Biochemist: A phenylalanine in a loop marks this site on our target, the DUF4352 domain-containing protein from Raineyella antarctica. The binder is a 91-residue minibinder.

The target sequence is: MEMDVPPSVMPADLIPAGLDTSGSGTKWGFISAQGAVGVFRLPSEESDYCKKANAHLKKSYTVNKLDGFTPYKCVTVAVDNRQGQGTVNMYGLQLLDSEGKAYDSVGLSDDKGWMYSGKNYEGGDTTVYNEGVELSNSGNEFYLNPGAKGKKTLFFKEIPANPAHVWVMPNGGFEQVEAMPVGEL

The starting binder is: SSAGIDILAEVLKVAKEEGLAKYVSAQFMRELANKLMDAKQVFGLTDEQAKELTRRAVIKVFGPAKEGGPILKKKEQKKAIKEIVKEIKAE

Structure prediction before any mutation:
Amino acid sequence: MEMDVPPSVMPADLIPAGLDTSGSGTKWGFISAQGAVGVFRLPSEESDYCKKANAHLKKSYTVNKLDGFTPYKCVTVAVDNRQGQGTVNMYGLQLLDSEGKAYDSVGLSDDKGWMYSGKNYEGGDTTVYNEGVELSNSGNEFYLNPGAKGKKTLFFKEIPANPAHVWVMPNGGFEQVEAMPVGEL
Amino acid sequence: SSAGIDILAEVLKVAKEEGLAKYVSAQFMRELANKLMDAKQVFGLTDEQAKELTRRAVIKVFGPAKEGGPILKKKEQKKAIKEIVKEIKAE
């Protein structure tokens, strides 16, 4: 008789009641080294902020006559830091497919079209640049102190259909923890 | 009550001192500050080391914007911070 290896899951009872995001995708969960609990869905429902970011980016490419527009793909992460002992800023996610290829979340500013005019001060529309500044300030900032909870949208250029591993960077990118699918109860 | 170094305040101070503040949005400064706070915790830096890391990181990451170029991208910022931490610990 071969030994059965159960699937790796995060027990649902480790997830605070009501911690979730919108959508029908598989729910993934993580616990940071300092006790914050987070969840997200893959695939994720596109947040209003994600829609606004993509509309802005497309407008920037059109107005500034840039080539190579690729919309962001988004993941919303819900974090409960009420029992945590350290700040969470949700630096990002890294998704690995079954062949070990990495798909990293990106910063908005990693795309050349985000706040284009401000980067060079030439050849761009400063009105579109100022819209990018406002969008960055109004919806991309996330700084979650112990005792708080909140949600953040993360951005990708590509998300694999069936990630084999999901690595979470709950802070500035140096701490890493693995997320697991949440188990049913 | 008082805590250790305020890394966001230090980022803002250095950006002003280096003439970078008008070229870089508040969002980018806060994102860098978050990386520096995480680096301080993960690499076990003292407040003095974190202050010096912050100074070098602000100049390295944002300096190109003063010259009309792009700031370092997200992965480049992480790599630069790791290299500066290594240098500071060797001093």

How do they meet?

Structural biologist: That residue is the target's Phe174, and binder helices 2 and 4 both lie against it. Every structure and outcome here reflects a computed view of the interface, with nothing measured in a lab. Each round is compared with the reference, meaning the best design so far.

Biochemist: What does Q27R do in binder helix 2?

Structural biologist: It is expected to hurt badly. Gln27 rests against the target's Ser136 and Asn140, whereas the arginine variant cannot be placed reliably. A longer, charged side chain may fit this polar patch poorly.

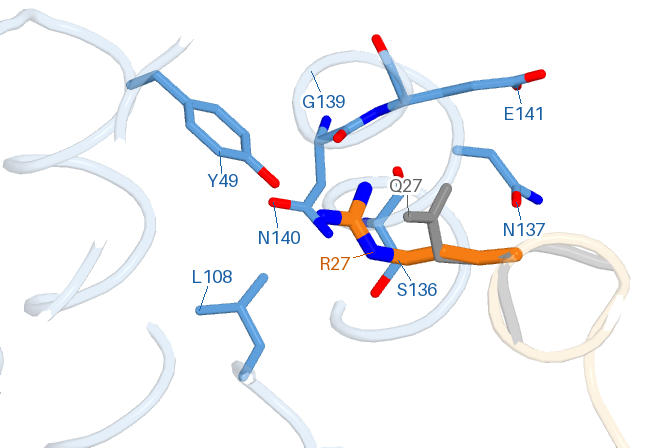
Q27R overlaid on the earlier pose, with the old side chain gray, the new one orange and target residues, including Ser136, Asn140 and Glu141, blue. These views use one predicted model apiece and draw its polar contacts as dashes; the text counts only contacts that most of the models share.

Biochemist: And K82R, in helix 4?

Structural biologist: That is predicted to be strongly deleterious. Lys82 lies against the target's Phe174, and with arginine no dependable binding mode emerges. The charge is unchanged, so the broad guanidinium group may be the difficulty.

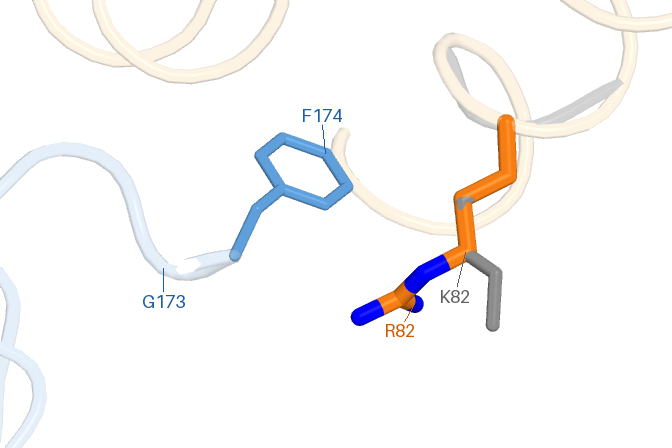
K82R overlaid on the earlier pose, beside target Gly173 and Phe174.

Biochemist: What about V42A, in helix 2?

Structural biologist: It is expected to hurt, though less severely. Val42 touches the target's Phe174, and alanine leaves the binder's position uncertain. A lone methyl group probably covers too little of the ring.

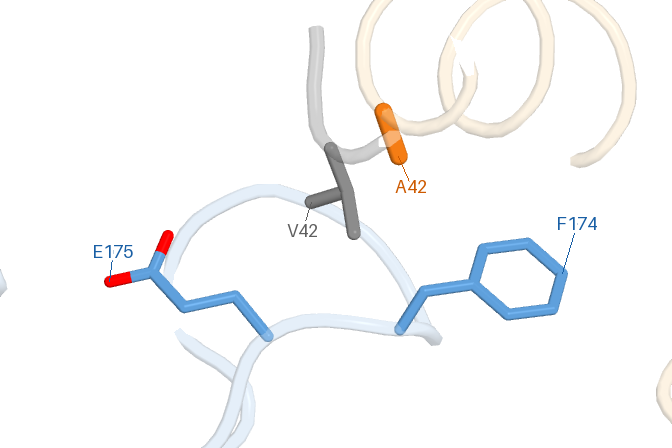
V42A with target Phe174 and Glu175.

Biochemist: How does K74S fare in helix 4?

Structural biologist: The prediction is a highly deleterious change. Lys74 runs along the target's Tyr91, Val106 and Gly107, hydrogen-bonds to the Tyr91 backbone, and uses its own backbone to bond with Asp110. Serine is presumably too short to span that surface, and the variant has no convincing placement.

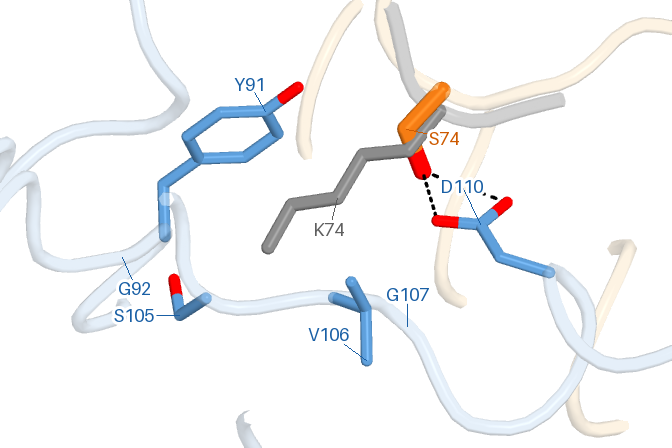
K74S with target Tyr91, Val106, Gly107 and Asp110.

Biochemist: What happens with F43W, in helix 2?

Structural biologist: This substitution is expected to help. Both Phe43 and Trp43 contact the target's Phe174, so the partner is the same, but the larger indole may cover it more fully. The Trp43 design becomes the reference.

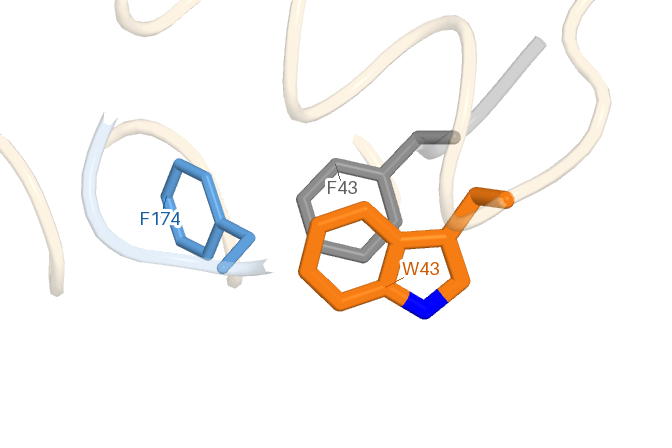
F43W beside target Phe174.

Biochemist: And K78M, in helix 4?

Structural biologist: It is expected to hurt greatly. Lys78 leans on the target's Phe174 and hydrogen-bonds to the backbone of Gly173. Methionine keeps a flexible nonpolar chain but cannot donate that bond, which may be why the complex becomes uncertain.

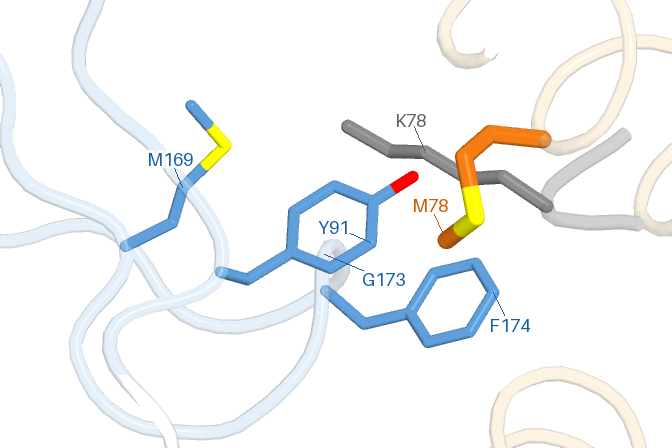
K78M with target Tyr91, Met169, Gly173 and Phe174.

Biochemist: What about K78L?

Structural biologist: Leucine is also predicted to be strongly deleterious, with no trustworthy pose. It too lacks the amine that reaches the target's Gly173, suggesting that hydrophobic contact alone is insufficient here.

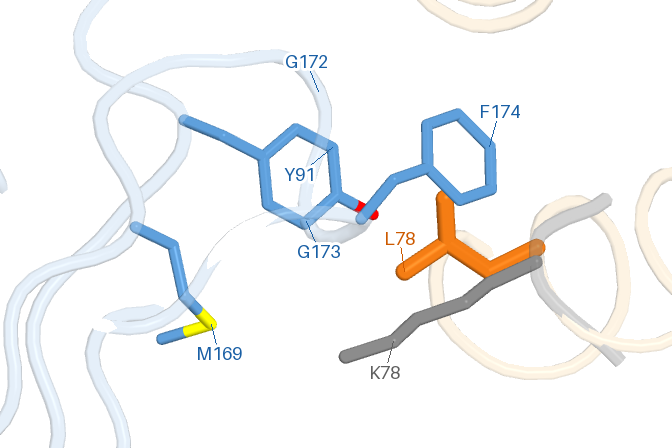
K78L with target Gly172, Gly173 and Phe174.

Biochemist: What does K35E do in helix 2?

Structural biologist: It is expected to hurt a great deal. Lys35 sits against the target's Tyr91, and the glutamate variant finds no clear placement. A carboxylate may be costly to bury beside that aromatic ring.

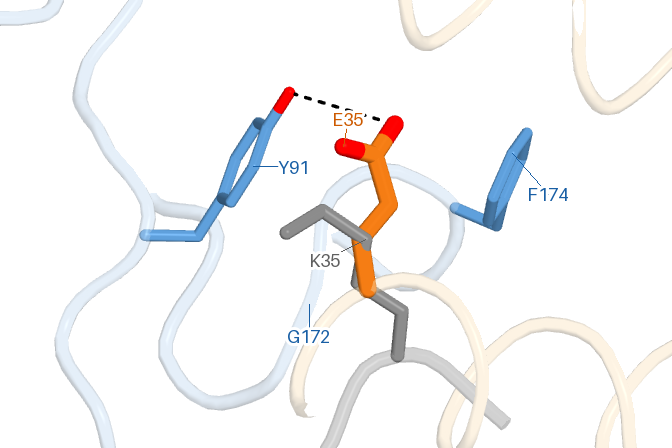
K35E with target Tyr91, Gly172 and Phe174.

Biochemist: Back at binder position 43, how does W43Y compare?

Structural biologist: It is predicted to be highly deleterious. Trp43 contacts the target's Phe174, but tyrosine leaves the interface unresolved. Since phenylalanine also makes that contact, I suspect the added hydroxyl more than the smaller ring. Trp43 stays.

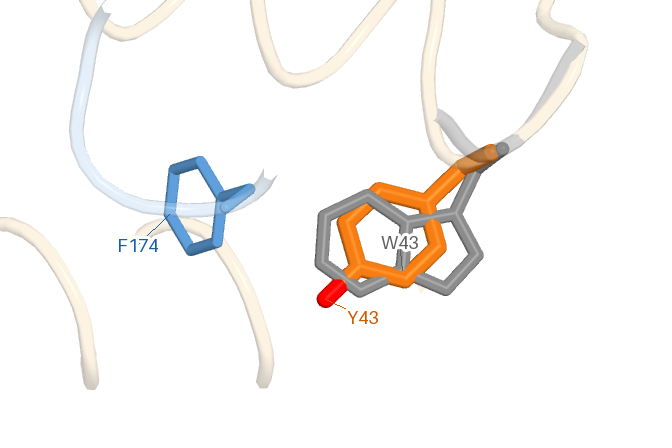
W43Y overlaid on the earlier pose, beside target Phe174.

Biochemist: And K78R, in helix 4?

Structural biologist: Arginine is expected to hurt severely. Lysine's contacts with the target's Gly173 and Phe174 give way to an unreliable pose. Arginine is positive and can donate hydrogen bonds, so together with methionine and leucine it suggests a need for both lysine's slim shape and its amine.

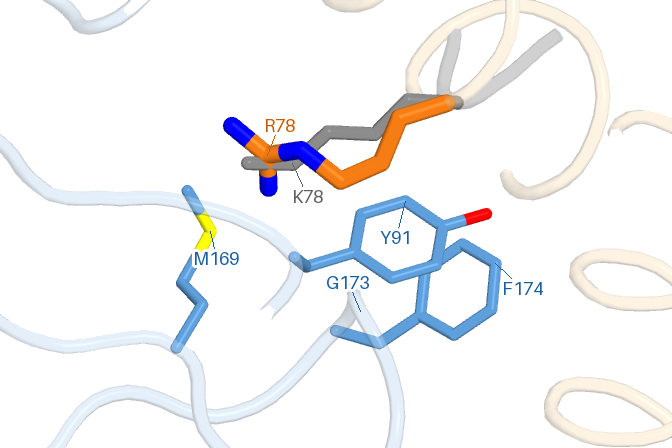
K78R with target Tyr91, Met169, Gly173 and Phe174.

Biochemist: What comes of Q27F, in helix 2?

Structural biologist: It is predicted to be about neutral. In this reference Gln27 touches the target's Glu141, while Phe27 lies against Ser136 and Asn140. That looks like an even trade, and the reference keeps glutamine.

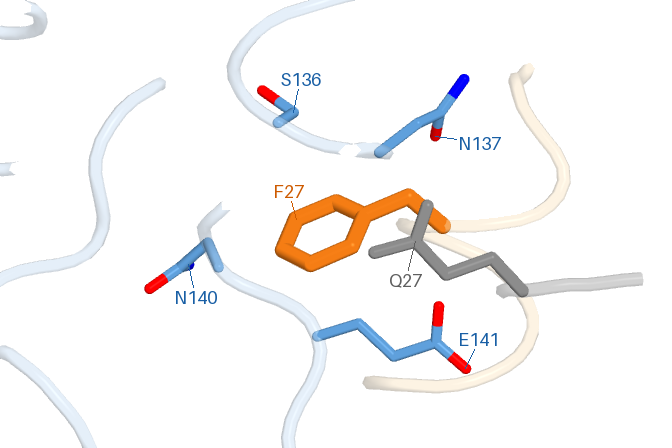
Q27F with target Ser136, Asn140 and Glu141.

Biochemist: How about A39I, in the same helix?

Structural biologist: That is expected to hurt badly. Ala39 sits directly against the target's Phe174, and with isoleucine the binder has no settled position. The branched side chain probably takes up space the ring needs.

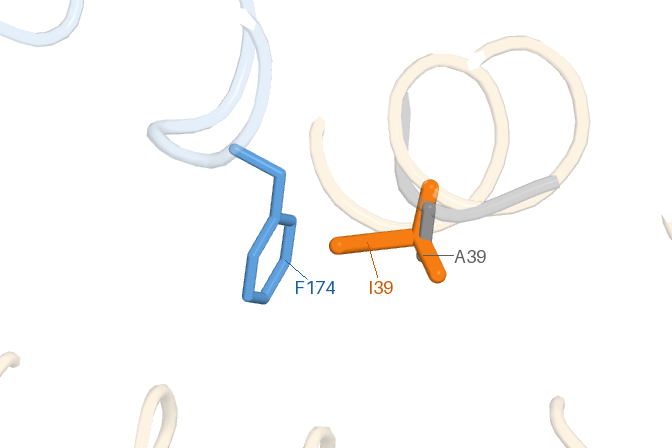
A39I overlaid on the earlier pose, beside target Phe174.

Biochemist: What does Q27R do now that the binder carries Trp43?

Structural biologist: Again it is predicted to be strongly deleterious. Where Gln27 meets the target's Glu141, Arg27 only grazes Ser109, Asp110 and Ser136, and the binder shifts. Its Met37 gains contact with target Tyr143, but its Arg30 loses the salt bridge to Glu141 and its Lys74 loses the hydrogen bond to the Tyr91 backbone. Those losses plausibly outweigh the gain.

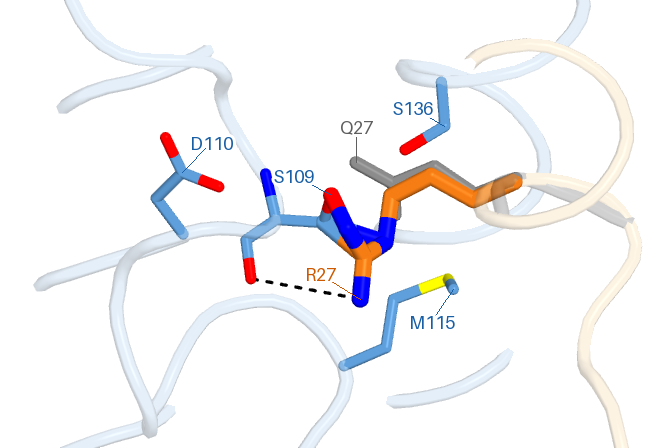
Q27R with the old binder overlaid on the new pose, near target Ser109, Asp110 and Ser136.

Biochemist: And D38Q, in helix 2?

Structural biologist: It is expected to hurt greatly. Asp38 hydrogen-bonds to the target backbone at Gly172, Gly173, Phe174 and Glu175. Glutamine removes a negative charge close to Glu175, yet yields no credible complex. A short carboxylate seems well suited to gathering that loop's backbone NH groups, despite the possible repulsion.

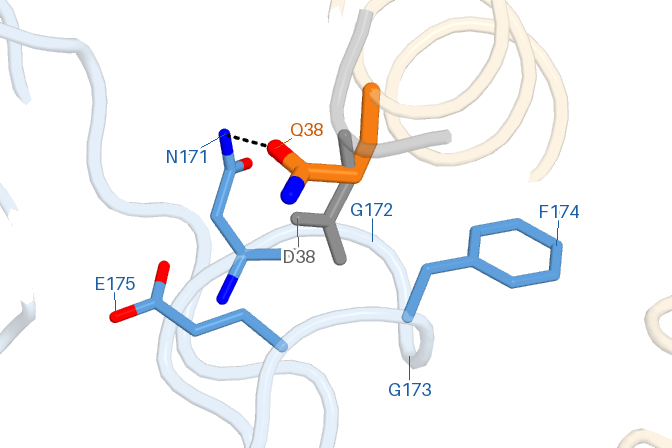
D38Q with the target loop from Asn171 to Glu175.

Biochemist: What about P70R, in a binder loop?

Structural biologist: This one is predicted to be beneficial. Pro70 makes no consistent contact, whereas Arg70 lies against the target's Lys112 and hydrogen-bonds to the backbone of Ser109, Asp111, Lys112 and Trp114. Its reach and its ability to donate to carbonyls probably explain the gain. Arg70 joins Trp43 in the reference.

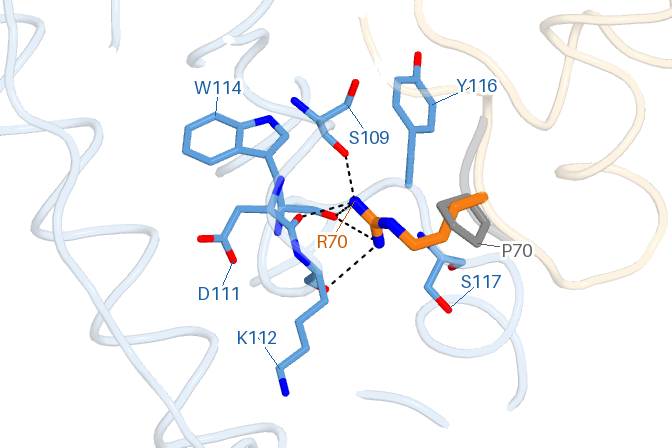
P70R with the old binder overlaid on the new pose, near target Ser109, Asp111, Lys112 and Trp114.

Biochemist: How does S25H, also in a loop, turn out?

Structural biologist: It is expected to hurt severely. Ser25 only brushes the target's Met115 and Asn137, yet histidine leaves the pose in doubt. Crowding is possible, but such light contacts do not explain the result.

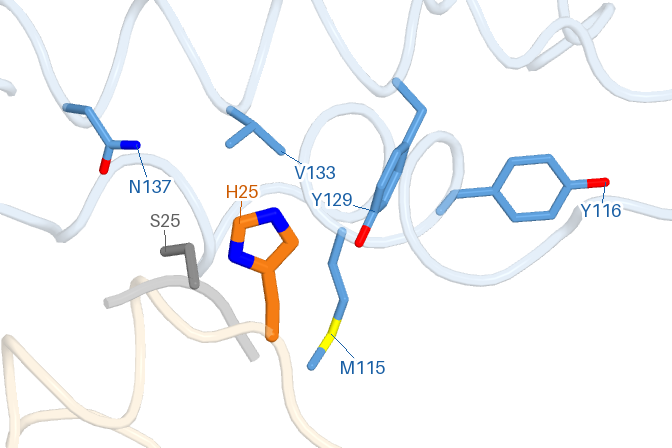
S25H with target Met115, Tyr129, Val133 and Asn137.

Biochemist: And A39Q, in helix 2?

Structural biologist: Glutamine is predicted to be highly deleterious. The alanine contact with target Phe174 is replaced by an uncertain interface. With polar and nonpolar replacements both faring poorly, size is the likely problem.

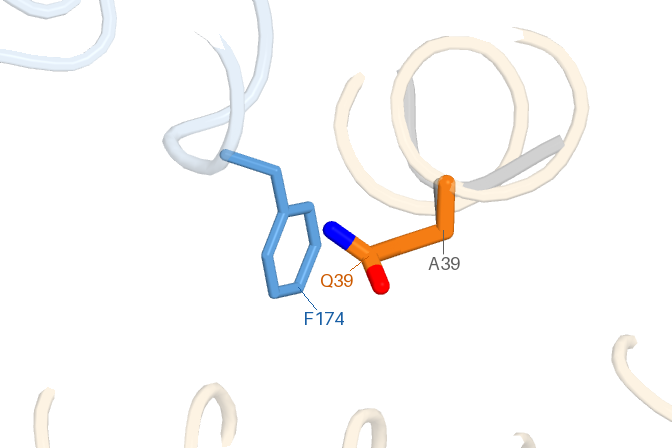
A39Q overlaid on the earlier pose, beside target Phe174.

Biochemist: What does K35M do in that helix?

Structural biologist: It is expected to help. Lys35 contacts the target's Tyr91, and Met35 keeps that contact while adding Gly172 and Phe174. An uncharged, flexible chain seems to suit these aromatic neighbours better than lysine or glutamate. Met35 is carried forward.

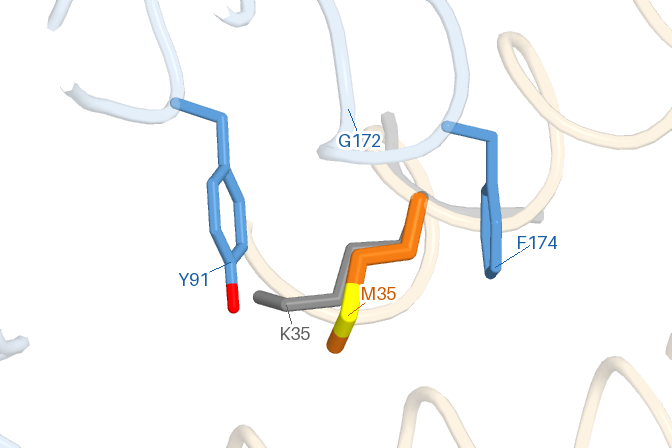
K35M with target Tyr91, Gly172 and Phe174.

Biochemist: Which design is best overall?

Structural biologist: The one combining K35M, F43W and P70R, which is predicted to be far better than the start and has a confidently modelled interface.

Its sequence is: SSAGIDILAEVLKVAKEEGLAKYVSAQFMRELANMLMDAKQVWGLTDEQAKELTRRAVIKVFGPAKEGGRILKKKEQKKAIKEIVKEIKAE

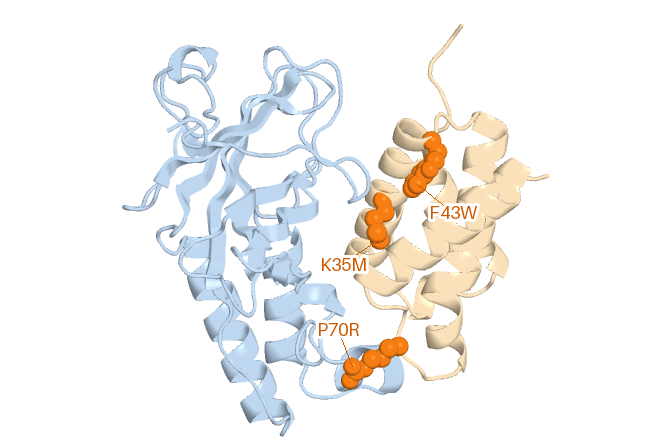
The final complex, with the target pale blue, the binder pale orange and the side chains from K35M, F43W and P70R as orange spheres.

Biochemist: So what does this target want from a binder?

Structural biologist: The predictions favor a close fit around the target's Phe174, built from binder Met35, Ala39, Val42, Trp43, Ile81 and Lys82. They prefer a flexible nonpolar chain at 35, a very small one at 39, valine over alanine at 42 and a large aromatic at 43.

They also favor polar contacts to the target backbone, with aspartate at binder position 38 and lysine at 78 holding the Phe174 loop. Further out, binder Lys74 lies along target Tyr91, while Arg30 and Lys75 form salt bridges to target Glu141 and Asp104. Arginine is favored at 70, although in the final model it retains only its packing against target Lys112, so its hydrogen bonds are less certain.

On the binder, the predictions argue against extra bulk at 39, histidine at 25, arginine at 27, glutamate at 35, glutamine at 38, tyrosine at 43 and serine at 74. They also disfavor nonpolar replacements at 78, and even the seemingly conservative swap of lysine for arginine at 78 or 82.